Side-chain substitutions in a helical minibinder against FlbT

A phenylalanine in the C-terminal loop is the only aromatic residue at this site on FlbT, a flagellar biosynthesis repressor from Alphaproteobacteria. The site also takes in a helical surface where aliphatic side chains lie beside charged ones. All structures and binding effects described here are computed, and none has been checked by experiment.

Target sequence: MSGLVLKLAAGERFVVNGATLENGDKPSTVRVVDDNARILRCRDAMKPQEVDTPTKRVYYAIQLIITGDLNEADVLPAILEECARLDDVFETIDRKLLSVLRSMLDRGNFYSALCHLRNIIAIEAELLKVASLKPQFTEQAQVA

Starting binder sequence: NEEDEELAEKLVNGLIEIGESIKFYGKLIIAIVKLIKVTLEDGGNEKLIKRLLKNIVKAVEYIEEYAEKMIEVAERLREVLERMRRRRR

Co-folded model of the target and the binder:
């Protein structure tokens, strides 16, 4: 599979296999040639105090695998178990949401897993913002 | 007449849309309750649970609005259909 391409801002920090790197004074582009490199942009890192939902707990655990603060073999089973419970939550919204995540985790593609989790977190946030979901009546429903 | 037939069709489509909206919020409520269940299993984050419960209440309030509209549209449709039936005599 072709490598991941990172377009880095000047001074942007990112993690590769547990090591934190910092881009130089100018924007640059880096191709990650290896398929299993554990990549995290520091701007995408979740802070511990932000971890206030079950989906964010999964995100943070995977983040710690990438940074080397947790051992994958030790924690991945618990992560997959939580994903199974979350699958039940989101099945009525999008049946494939958690199965796609599971597939990425099974292949060790943690960068893509975090990208997908950001989408799931956005959907989870909608459950917390129901007041902002005011579907409008269409012309047909407004006739009364 | 042709005007009544068009109105009846619009009212039927309106009822379908309202029904789909009620179904959407019903599904949302189920997802929220299941998330509460997961949250309890994860150690019972009380702040999150309270927020989720508040959103259940809000979803029910929206369902109430749609149900009131459904009643209005259904009554209007009944009137149109009765008018159309009388014309067939």
């Amino acid at each position: 599979m072709s490598g991941l391409v990172l377009k880095l801002a000047a001074g942007e920090r990112f993690v590769v296999n547990g090591a934190t790197l910092e881009n130089g004074d100018k924007p640059s582009t880096v191709r990650v040639v290896d398929d299993n490199a554990r990549i995290l942009r520091c701007r995408d890192a979740m802070k511990p105090q932000e971890v206030d939902t079950p989906t964010k707990r999964v995100y943070y655990a995977i983040q710690l695998i990438i940074t080397g603060d947790l051992n994958e073999a030790d924690v991945l089973p618990a992560i997959l178990e939580e994903c199974a419970r979350l699958d039940d939550v989101f099945e009525t919204i999008d049946r494939k949401l958690l199965s796609v995540l599971r597939s990425m985790l099974d292949r060790g593609n943690f960068y893509s897993a975090l990208c997908h989790l950001r989408n799931i977190i956005a959907i989870e946030a909608e459950l917390l913002k129901v007041a902002s979901l005011k579907p409008q009546f269409t012309e047909q429903a407004q006739v009364a | 007449n042709e005007e009544d037939e068009e109105l009846a069709e619009k009212l039927v489509n309106g009822l379908i849309e309202i029904g789909e909206s009620i179904k959407f919020y019903g599904k949302l409520i189920i997802a929220i309750v299941k998330l509460i269940k997961v949250t309890l299993e994860d150690g019972g984050n009380e702040k999150l649970i309270k927020r989720l419960l508040k959103n259940i209440v809000k979803a029910v309030e929206y369902i109430e609005e749609y149900a009131e509209k459904m009643i209005e549209v259904a009554e209007r449709l009944r009137e149109v259909l009765e008018r159309m039936r009388r014309r067939r005599r």

The binder has 89 residues, arranged as two helices joined by a loop. Each variant is built on and compared with the reference, meaning the best design so far, initially the starting binder. All substitutions are in the binder.

Variant 1. N changes to S at position 55 in helix 2, where the asparagine lies against target L128 and V130 and hydrogen-bonds to their backbone. The modelled interaction gets stronger, and this variant becomes the reference. S55 still touches target V130 but bonds to the backbone of L127 and L128. A shorter polar side chain probably fits better this close to the target's main chain.

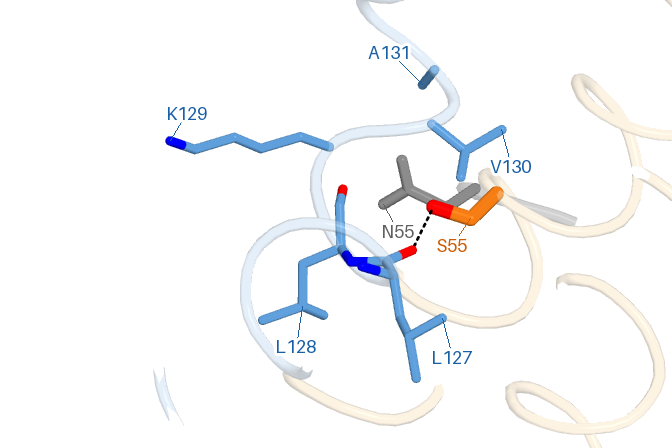
N to S at position 55, with the old side chain in gray, the new one in orange, and target residues including L127, L128 and V130 in blue. Each close-up shows one of several predicted models, with close polar atoms joined by dashes; the text goes by what most predictions agree on, which may be fewer bonds.

Variant 2. The substitution is V to A at position 38 in helix 1, where valine rests on target P54 and R85. The result is expected to be a much weaker binder. A38 only grazes target P54 and V89, although binder I30 gains contact with target T92. Removing the methyl branches likely leaves this patch underfilled.

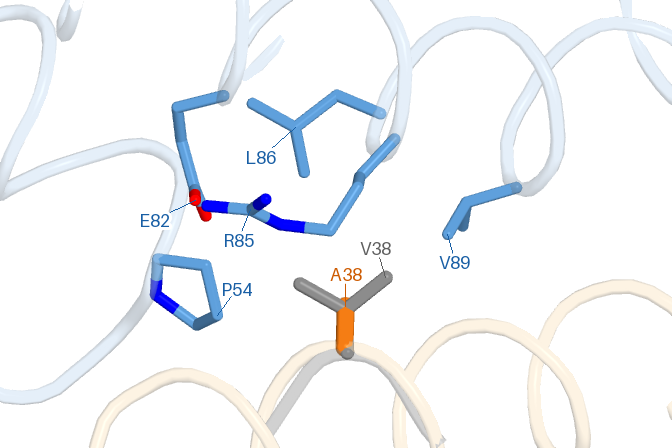
V to A at position 38, with target P54, R85 and V89.

Variant 3. Binder L52, in helix 2, sits against target L128. With L to Y at position 52, the modelled interaction gets much weaker. No reliable binding arrangement emerges, so contacts cannot explain the loss, though the phenol ring may be too bulky for the space that leucine fills.

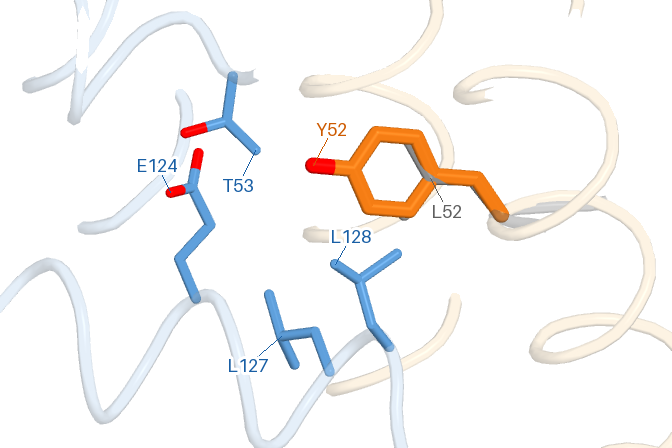
L to Y at position 52, with target T53, E124, L127 and L128.

Variant 4. R to G at position 87 alters a residue near the end of helix 2 that has no lasting target contact. Predicted binding is essentially unchanged, and the reference is kept. Glycine also stays clear of the target, and its tendency to loosen helices probably matters little so near the terminus.

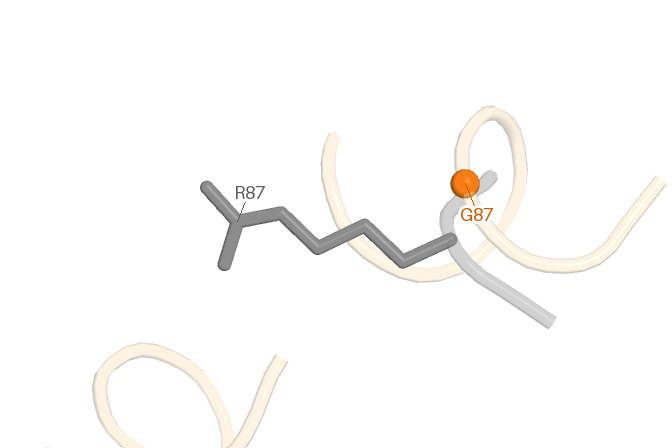
R to G at position 87, with no target residue near enough to draw.

Variant 5. Helix 1 receives E to R at position 17 and A to D at position 31. E17 hydrogen-bonds to target T138, while A31 lies against target I93 and L127. The modelled interaction weakens. R17 rests on target F137 instead; D31 keeps target L127, loses I93 and hydrogen-bonds to T92; and binder K34 loses its salt bridge to target D88. A carboxylate beside hydrophobic residues may be costly, but the effects of the two substitutions cannot be separated.

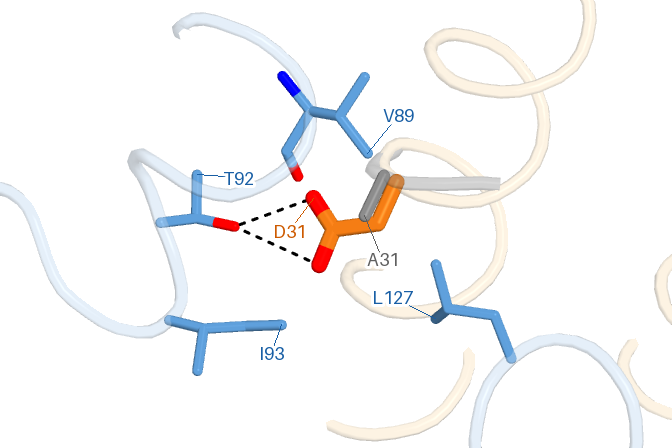
A to D at position 31, with target V89, T92, I93 and L127.

Variant 6. Y changes to W at position 66 in helix 2, where tyrosine contacts target P135 and F137 and hydrogen-bonds to the Q136 backbone. The variant is expected to bind about as well as the reference and is not retained. W66 still meets target P135 and F137, suggesting that either ring suits this loop. Gains at binder I18 and Y25 may offset losses at binder K58 and Y62.

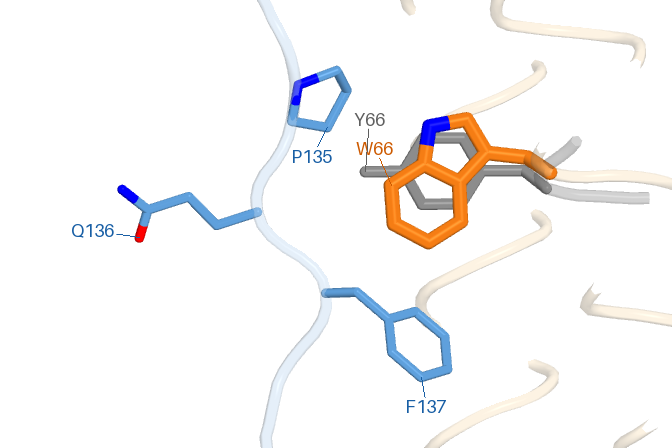
Y to W at position 66, with target P135, Q136 and F137.

Variant 7. E to D at position 17 is paired with S to N at position 21, both in helix 1. E17 touches and hydrogen-bonds to target T138, whereas S21 has no regular partner. The modelled interaction holds about level, and the reference stands. D17 preserves the contacts with target T138 and N21 remains unengaged, while binder K69 picks up target Q142. The shorter acid appears able to do the same job.

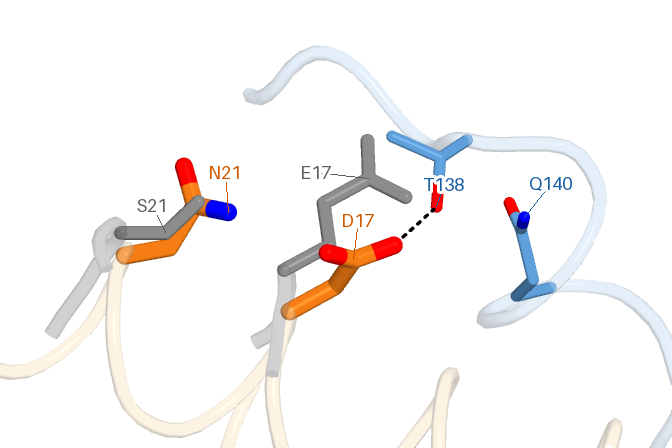
E to D at position 17 and S to N at position 21, with target T138 and Q140.

Variant 8. The substitutions are L to M at position 28 in helix 1 and Y to L at position 62 in helix 2. L28 only brushes target L127 and V130; Y62 contacts target V130, L133 and P135 and hydrogen-bonds to the L133 backbone. This design is expected to be a stronger binder, and both substitutions join S55 in the reference. M28 settles against target L127 and V130, while L62 gives up the hydrogen bond and lies on target K134 and P135. Binder Y25 and I30 reach target L133 and T92, respectively, and binder S55 adds a bond to the target A131 backbone. Methionine's flexible reach may improve the fit, but neither substitution is tested alone.

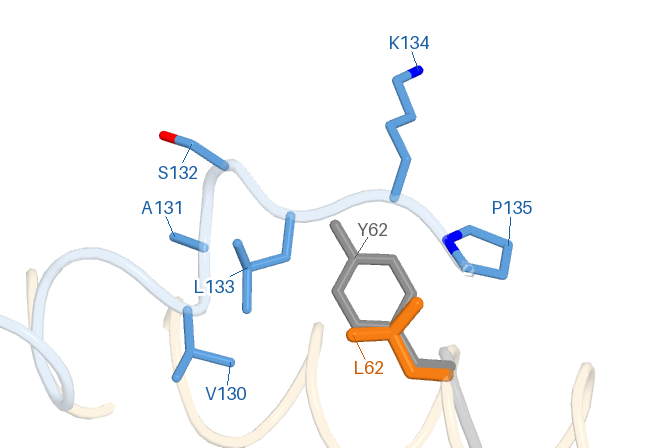
Y to L at position 62, with target V130, L133, K134 and P135.

Variant 9. N to D at position 45 affects the binder's loop, where asparagine hydrogen-bonds to the backbone of target D52. A weaker binder is predicted. D45 hardly reaches that residue, and binder S55 and R76 lose their bonds to target A131 and V143, although binder R51 gains a salt bridge to target D52. Aspartate lacks the amide's hydrogen-bond donor and brings like charges together, either of which could explain the decline.

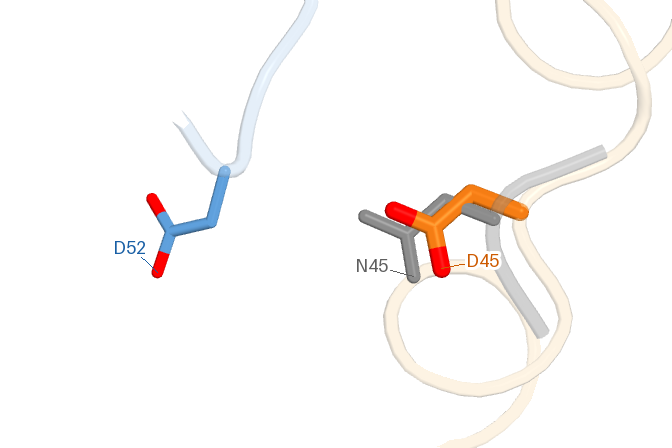
N to D at position 45, with target D52.

Variant 10. Binder K58, in helix 2, lies along target V130 and A131. After K to E at position 58, the modelled interaction gets weaker. E58 retains only target A131, binder S55 loses target V130, and contacts along helix 1 rearrange. Since no salt bridge is involved, the loss of lysine's long aliphatic stem may matter more than the reversed charge.

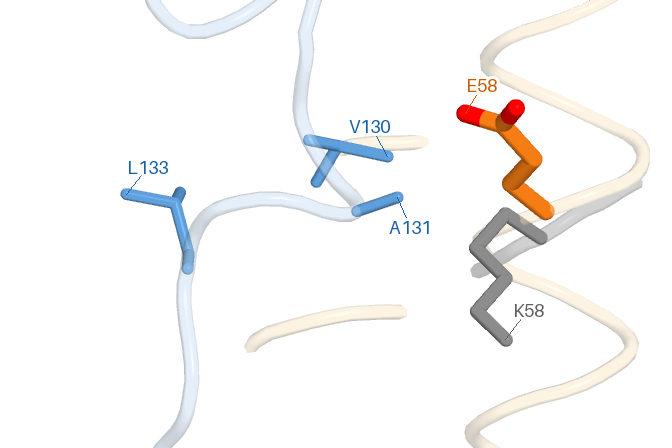
K to E at position 58, with target V130, A131 and L133.

Variant 11. E to D at position 17 is combined with I to E at position 71 in helix 2. E17 bonds to target T138, and I71 has no persistent target contact. The modelled interaction becomes far weaker. The binder docks differently, with D17 at target R57 and E71 still off the interface. Because D17 is tolerated in variant 7, suspicion falls on E71, whose charge may disturb packing between the binder's helices.

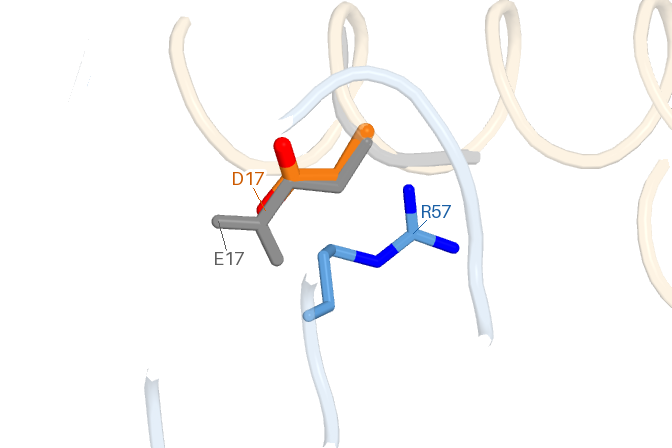
E to D at position 17, with target R57 and the old binder superimposed on the new pose.

Variant 12. I to A at position 18 in helix 1 accompanies L to A at position 48 in helix 2. I18 contacts target A141, and L48 contacts target T53 and L128. The pair is expected to give a much weaker binder. A18 has no stable contact, A48 merely skims target D52 and L128, and binder I30, N45 and R76 also lose interactions. Reduced hydrophobic bulk is the likely cause, though each position's share is unknown.

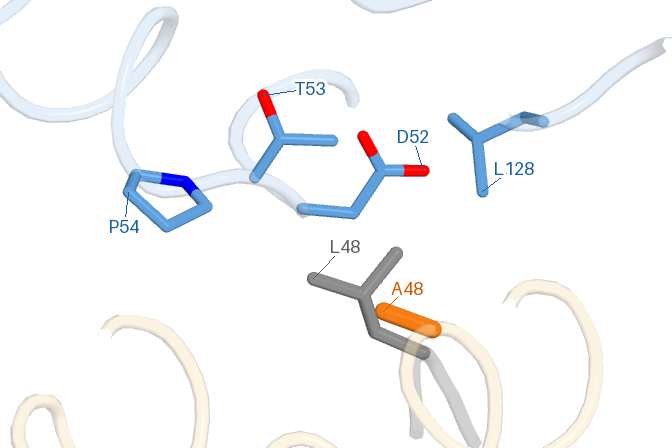
L to A at position 48, with target D52, T53, P54 and L128.

Variant 13. Helix 1 takes L to V at position 35 and D to A at position 42. L35 nestles against target P54, V89 and E124; D42 forms salt bridges with target R57 and R85, close to the like charge of E82. The modelled interaction is weaker. The binder shifts to another placement, in which neither new residue holds a target contact. Lost packing, lost charge pairing or both could be responsible.

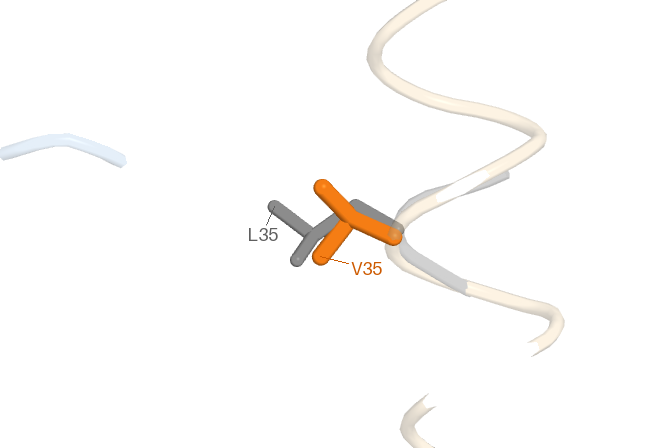
L to V at position 35, with the old binder overlaid on the new pose and no target residue near enough to draw.

Variant 14. V to T at position 38 is made together with K to E at position 58. V38 rests on target P54 and R85, and K58 on target V130 and A131. Predicted binding weakens sharply. T38 keeps only target P54, E58 scarcely reaches the lysine's former partners, and binder L62 and E65 lose target P135. The decline exceeds that of E58 alone in variant 10, suggesting that a hydroxyl is a poor replacement for a methyl group at position 38.

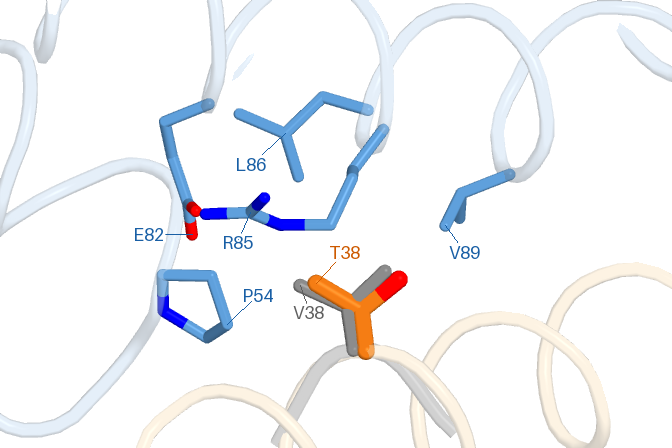
V to T at position 38, with target P54, R85 and V89.

Variant 15. S changes to Y at position 55, where serine touches target V130 and hydrogen-bonds to the backbone of L127, L128 and A131. The variant is expected to be a far weaker binder, and it cannot be placed on the target with confidence. Together with variant 1, this suggests a tight space that suits serine, admits asparagine and excludes a large ring.

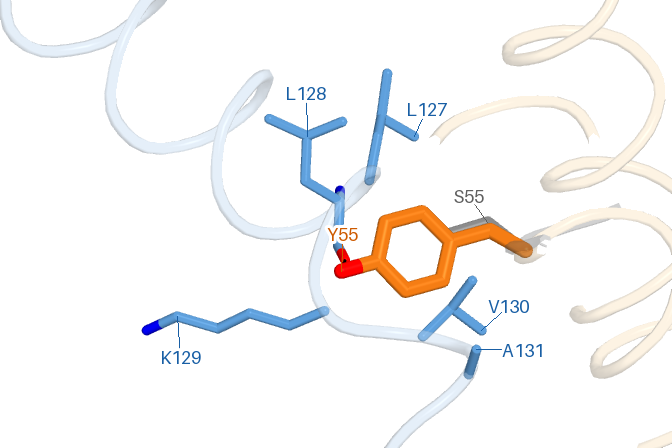
S to Y at position 55, with target L127, L128, V130 and A131.

Variant 16. The substitutions are K to L at position 27 in helix 1 and R to H at position 76 in helix 2. K27 lightly touches target T92, and R76 hydrogen-bonds to the backbone of target V143. The modelled interaction gets much weaker. L27 remains marginal at target T92, while H76 only brushes target V143 and A144. Histidine is probably too short to keep the bond, but these modest contact changes do not fully explain so large an effect.

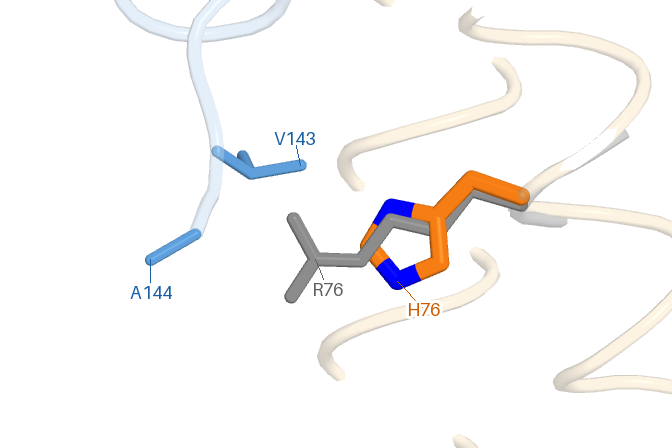
R to H at position 76, with target V143 and A144.

Variant 17. G to E at position 14 adds a side chain in helix 1, where glycine makes glancing contact with target Q140 and A141. The modelled interaction stays about the same, and the reference is kept. E14 finds no consistent partner and probably faces solvent. Binder E65 gains contacts with target Q136 and F137, perhaps balancing losses at binder E17, L62 and Y66.

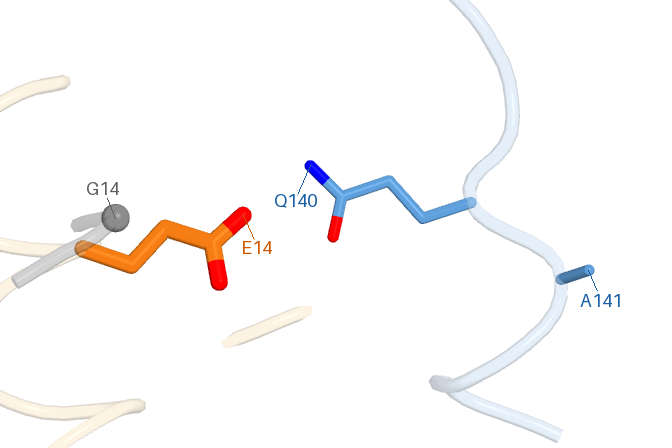
G to E at position 14, with target Q140 and A141.

The best design overall is variant 8, carrying N to S at position 55, L to M at position 28 and Y to L at position 62. It is expected to be a much stronger binder than the starting design, and its interface is predicted with confidence.

Final binder sequence: NEEDEELAEKLVNGLIEIGESIKFYGKMIIAIVKLIKVTLEDGGNEKLIKRLLKSIVKAVELIEEYAEKMIEVAERLREVLERMRRRRR

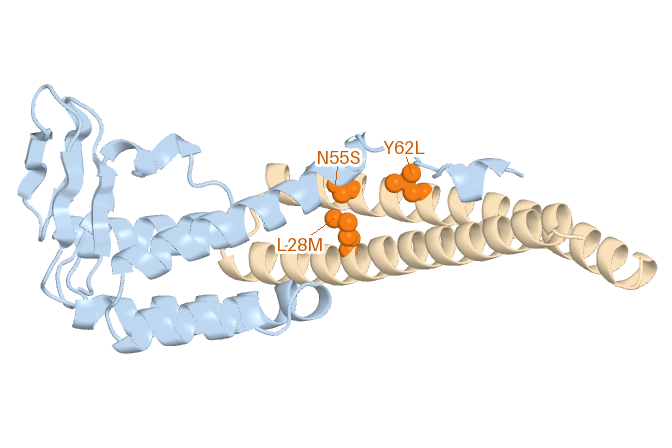
The whole final complex, with the target in pale blue, the binder in pale orange and the side chains that differ from the start as orange spheres.

Against this target, the predictions favor a small hydrogen-bonding residue at binder position 55, facing the backbone of target L127, L128 and A131, with aliphatic packing nearby. That packing comes from leucine at binder position 52, the long lysine at 58 and, judged only as a pair, methionine at 28 with leucine at 62. Valine is preferred at binder position 38, against target P54 and R85. Combined substitutions give less direct support for keeping binder I18, A31, L35 and L48 hydrophobic and at their present sizes.

Among polar contacts, the predictions favor an amide at binder position 45 and, more tentatively, an acid at 42 facing target R57 and R85, an acid at 17 beside target T138, and arginine at 76. Either tyrosine or tryptophan serves at binder position 66. They disfavor bulky rings at binder positions 52 and 55, a smaller or polar residue at 38, and acids at 45 and 58, and possibly at 31 and 71.